# Designing an antibody against a MoaD/ThiS family protein

The target, a MoaD/ThiS family protein from Thermoprotei: MRVCIKFLGNLAELLGSEVCLELSRCSSIAEVMWSLIKEKNVPVVPEHLIFLSGGKSVSPEDSICRFNELYVIRTLQGG

The starting antibody Fv: VH: QVQLVQSGAEVKKPGSSVKVSCKVSGGSFSDHSTNWVRQAPGQGLEWMGRILPLLGRINYAQKFQGRVTITADESTSTAYMELSSLRSEDTAVYYCARTNDTLGLGIWGQGTMVTVSS VL: DIQMTQSPSSLSASVGDRVTITCQASQDTPHLLNWYQHKPGKAPNLLISDTTKLQTGVPSRFSGSGSGTHFTFTISSLQPEDIATYYCQHIRFFKSATFGQGTKLEIK

The predicted pose of the binder on its target:
Amino acid sequence: MRVCIKFLGNLAELLGSEVCLELSRCSSIAEVMWSLIKEKNVPVVPEHLIFLSGGKSVSPEDSICRFNELYVIRTLQGG
Amino acid sequence: QVQLVQSGAEVKKPGSSVKVSCKVSGGSFSDHSTNWVRQAPGQGLEWMGRILPLLGRINYAQKFQGRVTITADESTSTAYMELSSLRSEDTAVYYCARTNDTLGLGIWGQGTMVTVSS
Amino acid sequence: DIQMTQSPSSLSASVGDRVTITCQASQDTPHLLNWYQHKPGKAPNLLISDTTKLQTGVPSRFSGSGSGTHFTFTISSLQPEDIATYYCQHIRFFKSATFGQGTKLEIK
């Protein structure tokens, strides 16, 4: 199963604007994101990520295969 | 420095509820998870749940699902934990703790003793 | 929720000894694993985050290792001030943050 994830804002600088993966099973969005963060060794707090598909927020616990298009944005911290 | 200051000790009767507050000062509130952890006498640490106010994300430990309610007031930088239907085994010290940049619970409140007795 | 089995439940060792504590998770899930020191009358103290990352101000005699479901916490040379109860914590992102049952460490 091939899935592609699009990163916006500062995440694009850290992870690239798009990452496509060949998955042997349909893992959750959270599981895939944790694996990418660990592989790339980037300073990203997973709980601050927002996941979007079709212009609306989706749950990080959903199967990543449910979505034709997945955008990820990191929330800006205050201050 | 970031500090978490909790409300004072409480004595409660079985069947009642308790609401413990945790005020965050000296740092940001909404963009960090506030966790609730308790320790009953002679027992280990027990995670109860957490809230990330910025995104409205709340998780409860399965054991407490249905009895615990965690809320946040961003205007006062205060998190709350309410435990209902109290029993004697709910007697414990209740801590709030906040994640640091490494996602561990690096900053802890002083603890709130809640005693449930008839 | 993930179950964490921490062993041993209690341990007695001499100053200078190497001490090893283990935690095992019931499932291999994406996680972050932390270690805490808890002394009576004080709040718990985070020692190690993400399996191996020593926190600022924590002495280098403390270390962590492991992966998957099996994790180890080590004190290379036990000191008198290390009397405490030690806990692992398994964080499953967006779900839970389960503690092990603890290891009470005494010095003799």

Antibody residues carry H: for the heavy chain or L: for the light chain, and target residues have no prefix. Numbering is sequential along each chain.

At the start, the heavy chain meets a helical patch at E47 and H48, the adjoining strand at L49 and I50, and loop residues V45 and T75. The light chain covers the helix bearing A30, E31, W34 and K38, along with P46, P60 and E61. All structures and outcomes here are computed, not measured. Each mutant is made from the best design so far, called the parent, and compared with it.

## Mutant 1

Is H:L103I with L:F93N a favourable change for binding? No, it is predicted to be strongly unfavourable.

In the parent, H:L103 rests on V45, and L:F93 on W34 and P46. The mutant cannot be placed reliably, so its contacts are unknown. Polar asparagine may suit that hydrophobic patch poorly, though either mutation could be responsible.

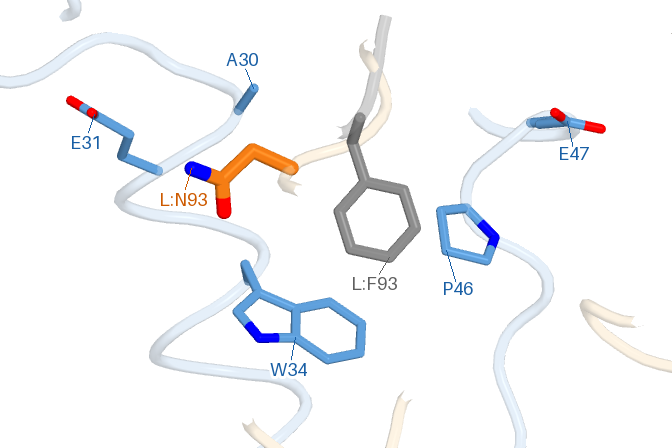
L:F93N near W34 and P46, with the old side chain gray, the new one orange and target residues blue. Throughout, dashed lines are the polar contacts of just the one model drawn; the discussion ignores those that don't recur across predictions.

## Mutant 2

Do H:L55K and H:R57W damage the interface? No, predicted binding holds about level, and the parent stays.

Tryptophan lies against E47 but gives up the arginine's hydrogen bonds to the backbone of E47 and L49. The new lysine takes over those bonds, keeping the leucine's contact with H48 while losing I50 and T75. This handover may explain the even result.

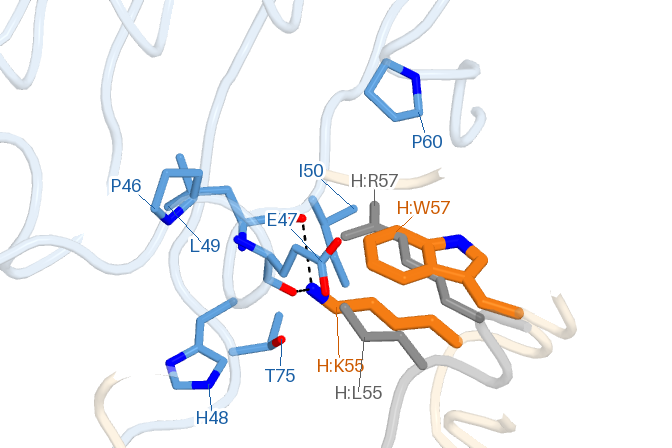
H:L55K and H:R57W beside E47, H48, L49 and I50.

## Mutant 3

Do L:T29R, L:H31I and L:F93I leave binding unchanged? No, predicted binding goes up, and this mutant becomes the parent.

L:R29 forms a salt bridge with E31, where threonine had no lasting contact. L:I93 still covers W34 and P46, while L:I31 loses a backbone hydrogen bond to W34 and only grazes it. Elsewhere, L:R92 gains a salt bridge with E61 as H:R50 loses its own with E47. The new charge pairs plausibly help, but no mutation is tested alone.

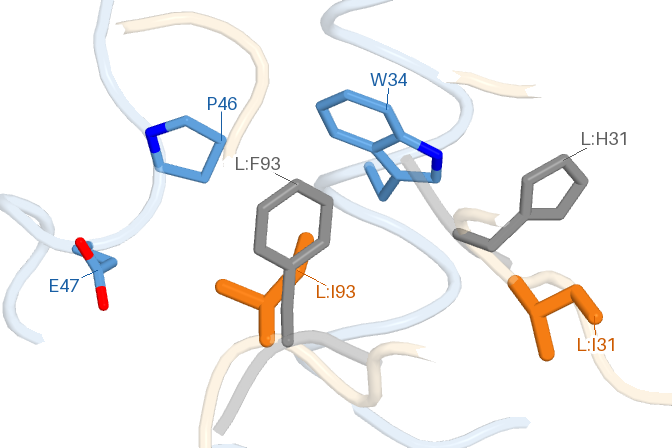
L:F93I and L:H31I with W34, P46 and E47.

## Mutant 4

Is binding diminished with L:D28R, L:I93H and L:F94Q? Yes, it is predicted to fall sharply.

L:D28 only brushes R25 in the parent, but L:I93 covers W34 and P46, and L:F94 sits among A30, P46, E47, F51 and P60. No dependable bound arrangement emerges for the mutant. Making both hydrophobic side chains more polar is a possible cause.

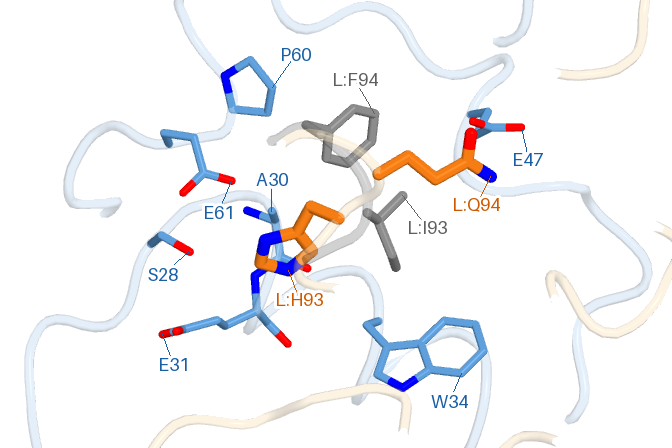
L:F94Q and L:I93H laid onto the parent's pose, near A30, W34, E47 and P60.

## Mutant 5

Are H:D31G, H:T99L and L:F94Y favourable together? No, the prediction is unfavourable.

H:G31 keeps the backbone hydrogen bond to H48, and H:L99 settles against E47, which threonine only skimmed. L:Y94 retains most of the ring's packing and hydrogen-bonds to the P46 backbone. However, H:L55 leaves H48 and H:L103 leaves E47. These mixed changes do not clearly explain the decline.

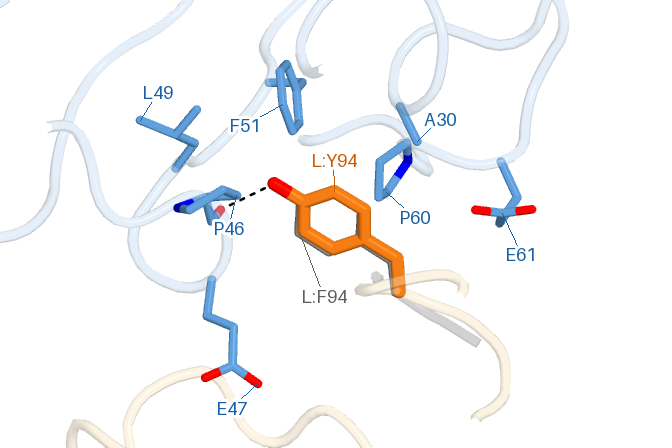
L:F94Y among A30, P46, F51, P60 and E61.

## Mutant 6

Do L:I31F and L:I93P harm the interface? No, they are expected to benefit binding, and both are carried forward.

L:F31 spreads over A30, E31 and W34, where isoleucine hardly reached W34. L:P93 keeps P46 but lets go of W34. The H:R50 salt bridge with E47 returns, and L:P30 gains a backbone hydrogen bond to W34. The broad ring may cover the helix better, and proline may steady its loop.

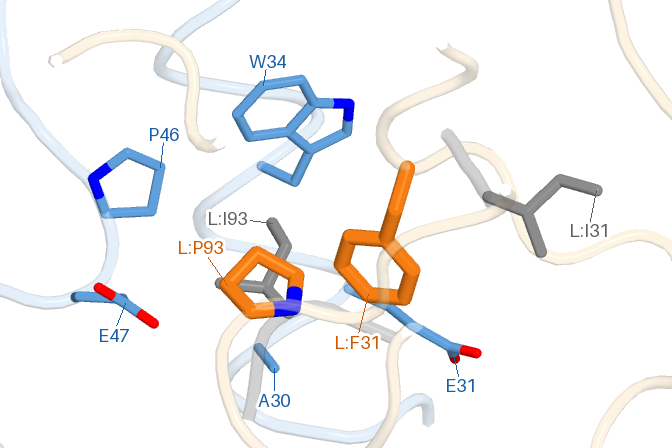
L:I31F and L:I93P beside A30, E31, W34 and P46.

## Mutant 7

Does binding stay the same with H:D31Y, L:F94W and L:K95H? No, modelled binding goes down.

H:Y31 adds packing on H48 and Q77, L:W94 extends to M33, W34 and L49, and both gain hydrogen bonds to the target backbone. L:H95 stays against E61. Yet L:F31 loses A30, E31 and W34, suggesting that the added bulk costs the fit along the helix.

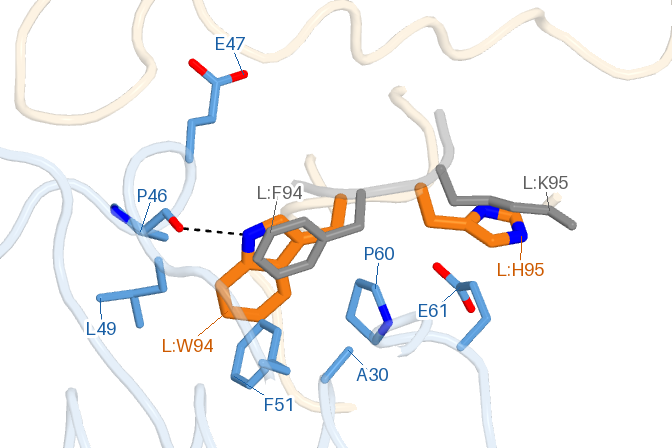
L:F94W and L:K95H with P46, L49, F51, P60 and E61.

## Mutant 8

Is binding weakened by H:R57K, L:F31V and L:D50S? Yes, the predicted loss is large.

These mutations replace the arginine that bonds to the E47 and L49 backbone, the ring on the W34 helix, and the aspartate paired with K38. The mutant's placement is too uncertain to show which matters most.

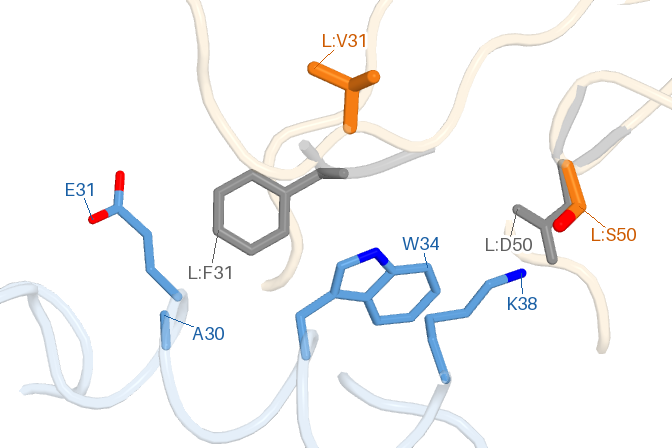
L:F31V and L:D50S laid onto the parent's pose, beside A30, E31, W34 and K38.

## Mutant 9

Is H:S28T with H:R57K a favourable change? No, it is computed to be highly unfavourable.

H:S28 only grazes G79, whereas H:R57 hydrogen-bonds to the backbone of E47 and L49. Neither replacement holds a steady contact, so losing arginine is the likelier cause. Lysine keeps the charge but lacks the reach and forked hydrogen-bonding head that seem useful from this position.

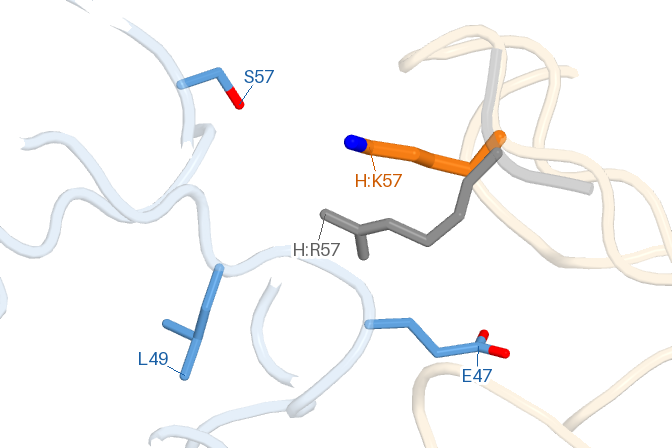
H:R57K near E47, L49 and S57.

## Mutant 10

Do H:D31Y and H:L55M damage the interface? Yes, binding is expected to suffer.

Tyrosine keeps the aspartate's contacts and adds L76 and Q77, while methionine keeps I50 and adds H48. As in mutant 7, L:F31 loses its hold on the helix. Both mutants carry H:D31Y, hinting that a bulky ring here disturbs the light chain's fit.

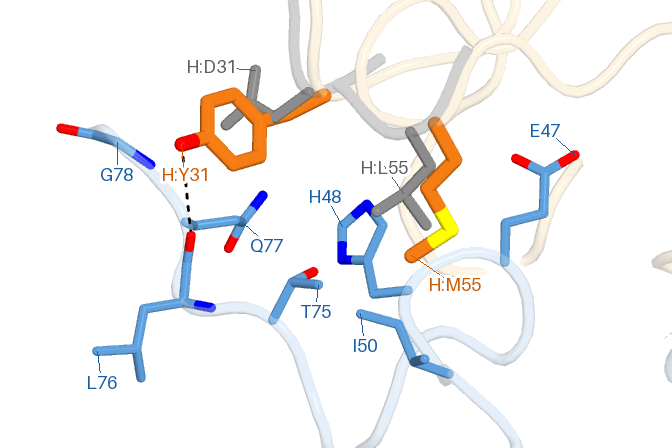
H:D31Y and H:L55M with H48, I50, L76, Q77 and G78.

## Mutant 11

Do H:R57Y, H:L103N and L:F31Y leave binding unchanged? No, predicted binding drops steeply.

The parent uses these positions for the E47 and L49 backbone bonds, for packing on P46 and E47, and for covering the W34 helix. With no trustworthy pose for the mutant, the lost arginine and the added polarity at packing positions remain only suspects.

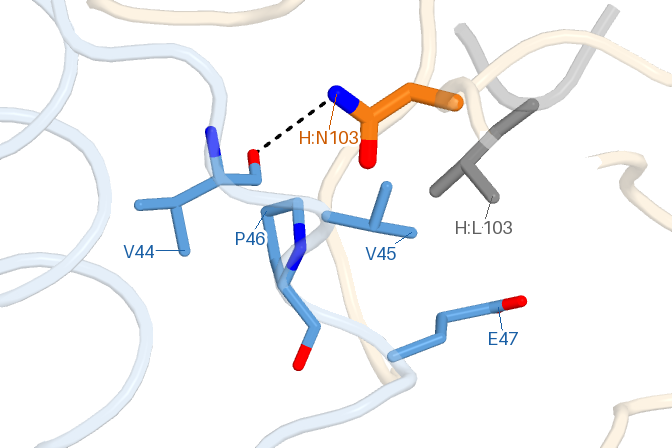
H:L103N near V44, V45, P46 and E47.

## Mutant 12

Is binding diminished with H:S33G and H:L103F? Yes, greatly so in the prediction.

Glycine removes the hydroxyl that hydrogen-bonds to E47. Phenylalanine meets P46 and E47 as leucine did, but L:P93 loses P46. Both the missing bond and crowding by the larger ring could contribute.

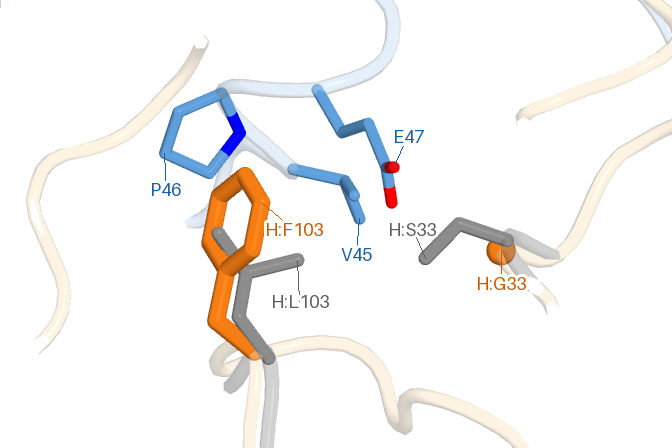
H:L103F and H:S33G beside V45, P46 and E47.

## Mutant 13

Are H:D101A, L:L32W and L:F94I favourable for binding? They are predicted to be about neutral, so the parent stays.

L:W32 reaches beyond W34 to I37, K38 and P46. Meanwhile, H:A101 nearly loses V45, and L:I94 keeps P60 but trades A30, P46 and F51 for W34 and E47. Gains and losses in packing may cancel.

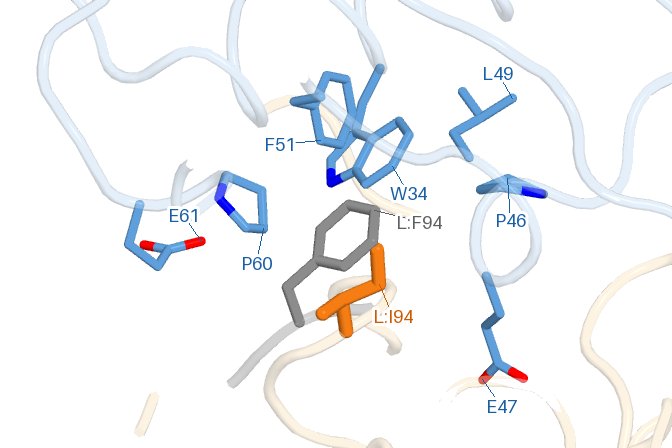
L:F94I among W34, P46, E47, F51 and P60.

## Mutant 14

Do H:D31H, H:L54T and L:P93D harm the interface? Yes, predicted binding suffers badly.

L:D93 leaves P46 and, despite a hydrogen bond to S28, puts a negative charge close to E31 and E61. The L:R92 salt bridge with E61 also disappears. Repulsion is a plausible cause, although H:T54 also loses T75 and H:H31 loses G78.

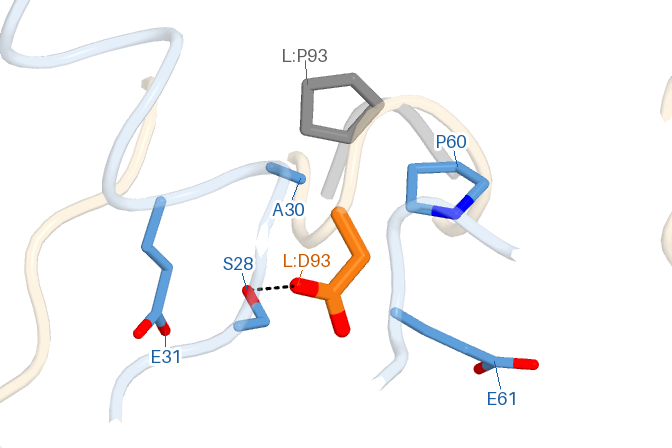
L:P93D near S28, E31 and E61, with the parent laid onto the mutant's pose.

## Mutant 15

Does binding stay the same with H:D31E and L:L32G? No, predicted binding rises, and this mutant becomes the parent.

H:E31 keeps the backbone hydrogen bond to H48 and lies against L76 instead of G78. L:G32 gives up most of the leucine's contact with W34, but H:L103 and L:P93 now both meet that ring. Removing a side chain may let them close in, though the two mutations' effects cannot be separated.

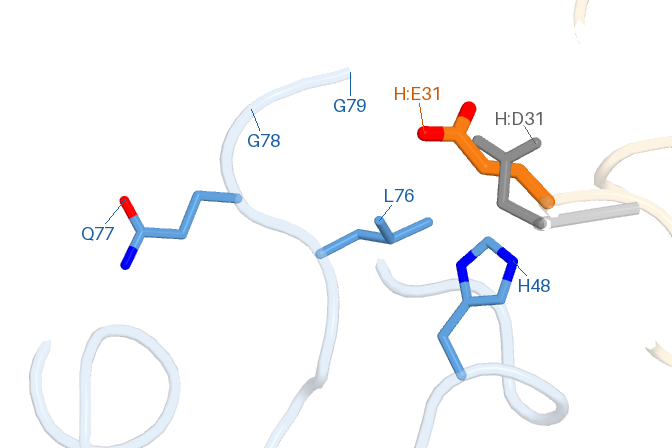
H:D31E with H48, L76, Q77 and G78.

## Mutant 16

Is binding diminished by H:E31D, H:T99D and H:L103F? Yes, it is predicted to weaken.

The shorter H:D31 loses L76, and H:D99 puts a like charge beside E47, which threonine only skimmed. H:F103 keeps the leucine's partners, but L:P93 loses P46, as in mutant 12. Repulsion and crowding may both play a part.

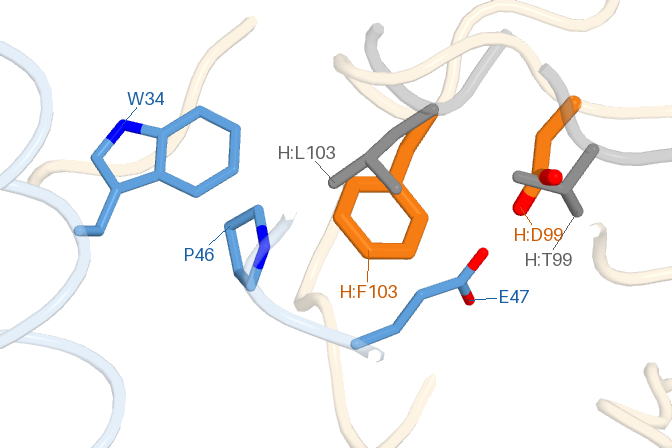
H:L103F and H:T99D beside W34, P46 and E47.

## The resulting design

Mutant 15 is the best overall and is predicted to bind far better than the start. It carries H:D31E, L:T29R, L:H31F, L:L32G and L:F93P.

Its sequence: VH: QVQLVQSGAEVKKPGSSVKVSCKVSGGSFSEHSTNWVRQAPGQGLEWMGRILPLLGRINYAQKFQGRVTITADESTSTAYMELSSLRSEDTAVYYCARTNDTLGLGIWGQGTMVTVSS VL: DIQMTQSPSSLSASVGDRVTITCQASQDRPFGLNWYQHKPGKAPNLLISDTTKLQTGVPSRFSGSGSGTHFTFTISSLQPEDIATYYCQHIRPFKSATFGQGTKLEIK

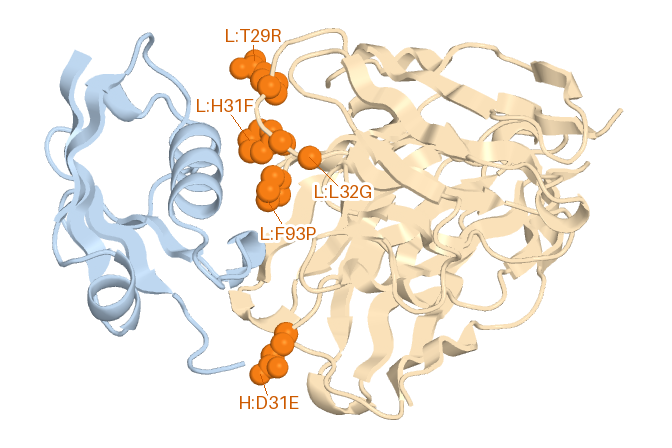
The final complex, with the target pale blue, the antibody pale orange and side chains that differ from the start as orange spheres.

## What does this target want from a binder?

The predictions favour hydrophobic cover over A30, W34, P46, F51 and P60, supplied by rings at L:F31 and L:F94 and by the smaller L:P93 and H:L103. Around this patch they favour opposite charges: L:R29 with E31, L:R92 with E61, H:R50 with E47 and L:D50 with K38.

They also favour hydrogen bonds from H:S33 to E47, from the H:E31 backbone to H48, and from a long donor to the backbone of E47 and L49. H:R57 fills that last role, and lysine substitutes from H:55 in one mutant but not from H:57.

Most mutations come in groups, so the cautions are inferences. The predictions disfavour polar residues at L:93, acids next to the target's glutamates, tyrosine at H:31 and phenylalanine at H:103. A larger side chain can add contacts of its own while costing more valuable ones elsewhere.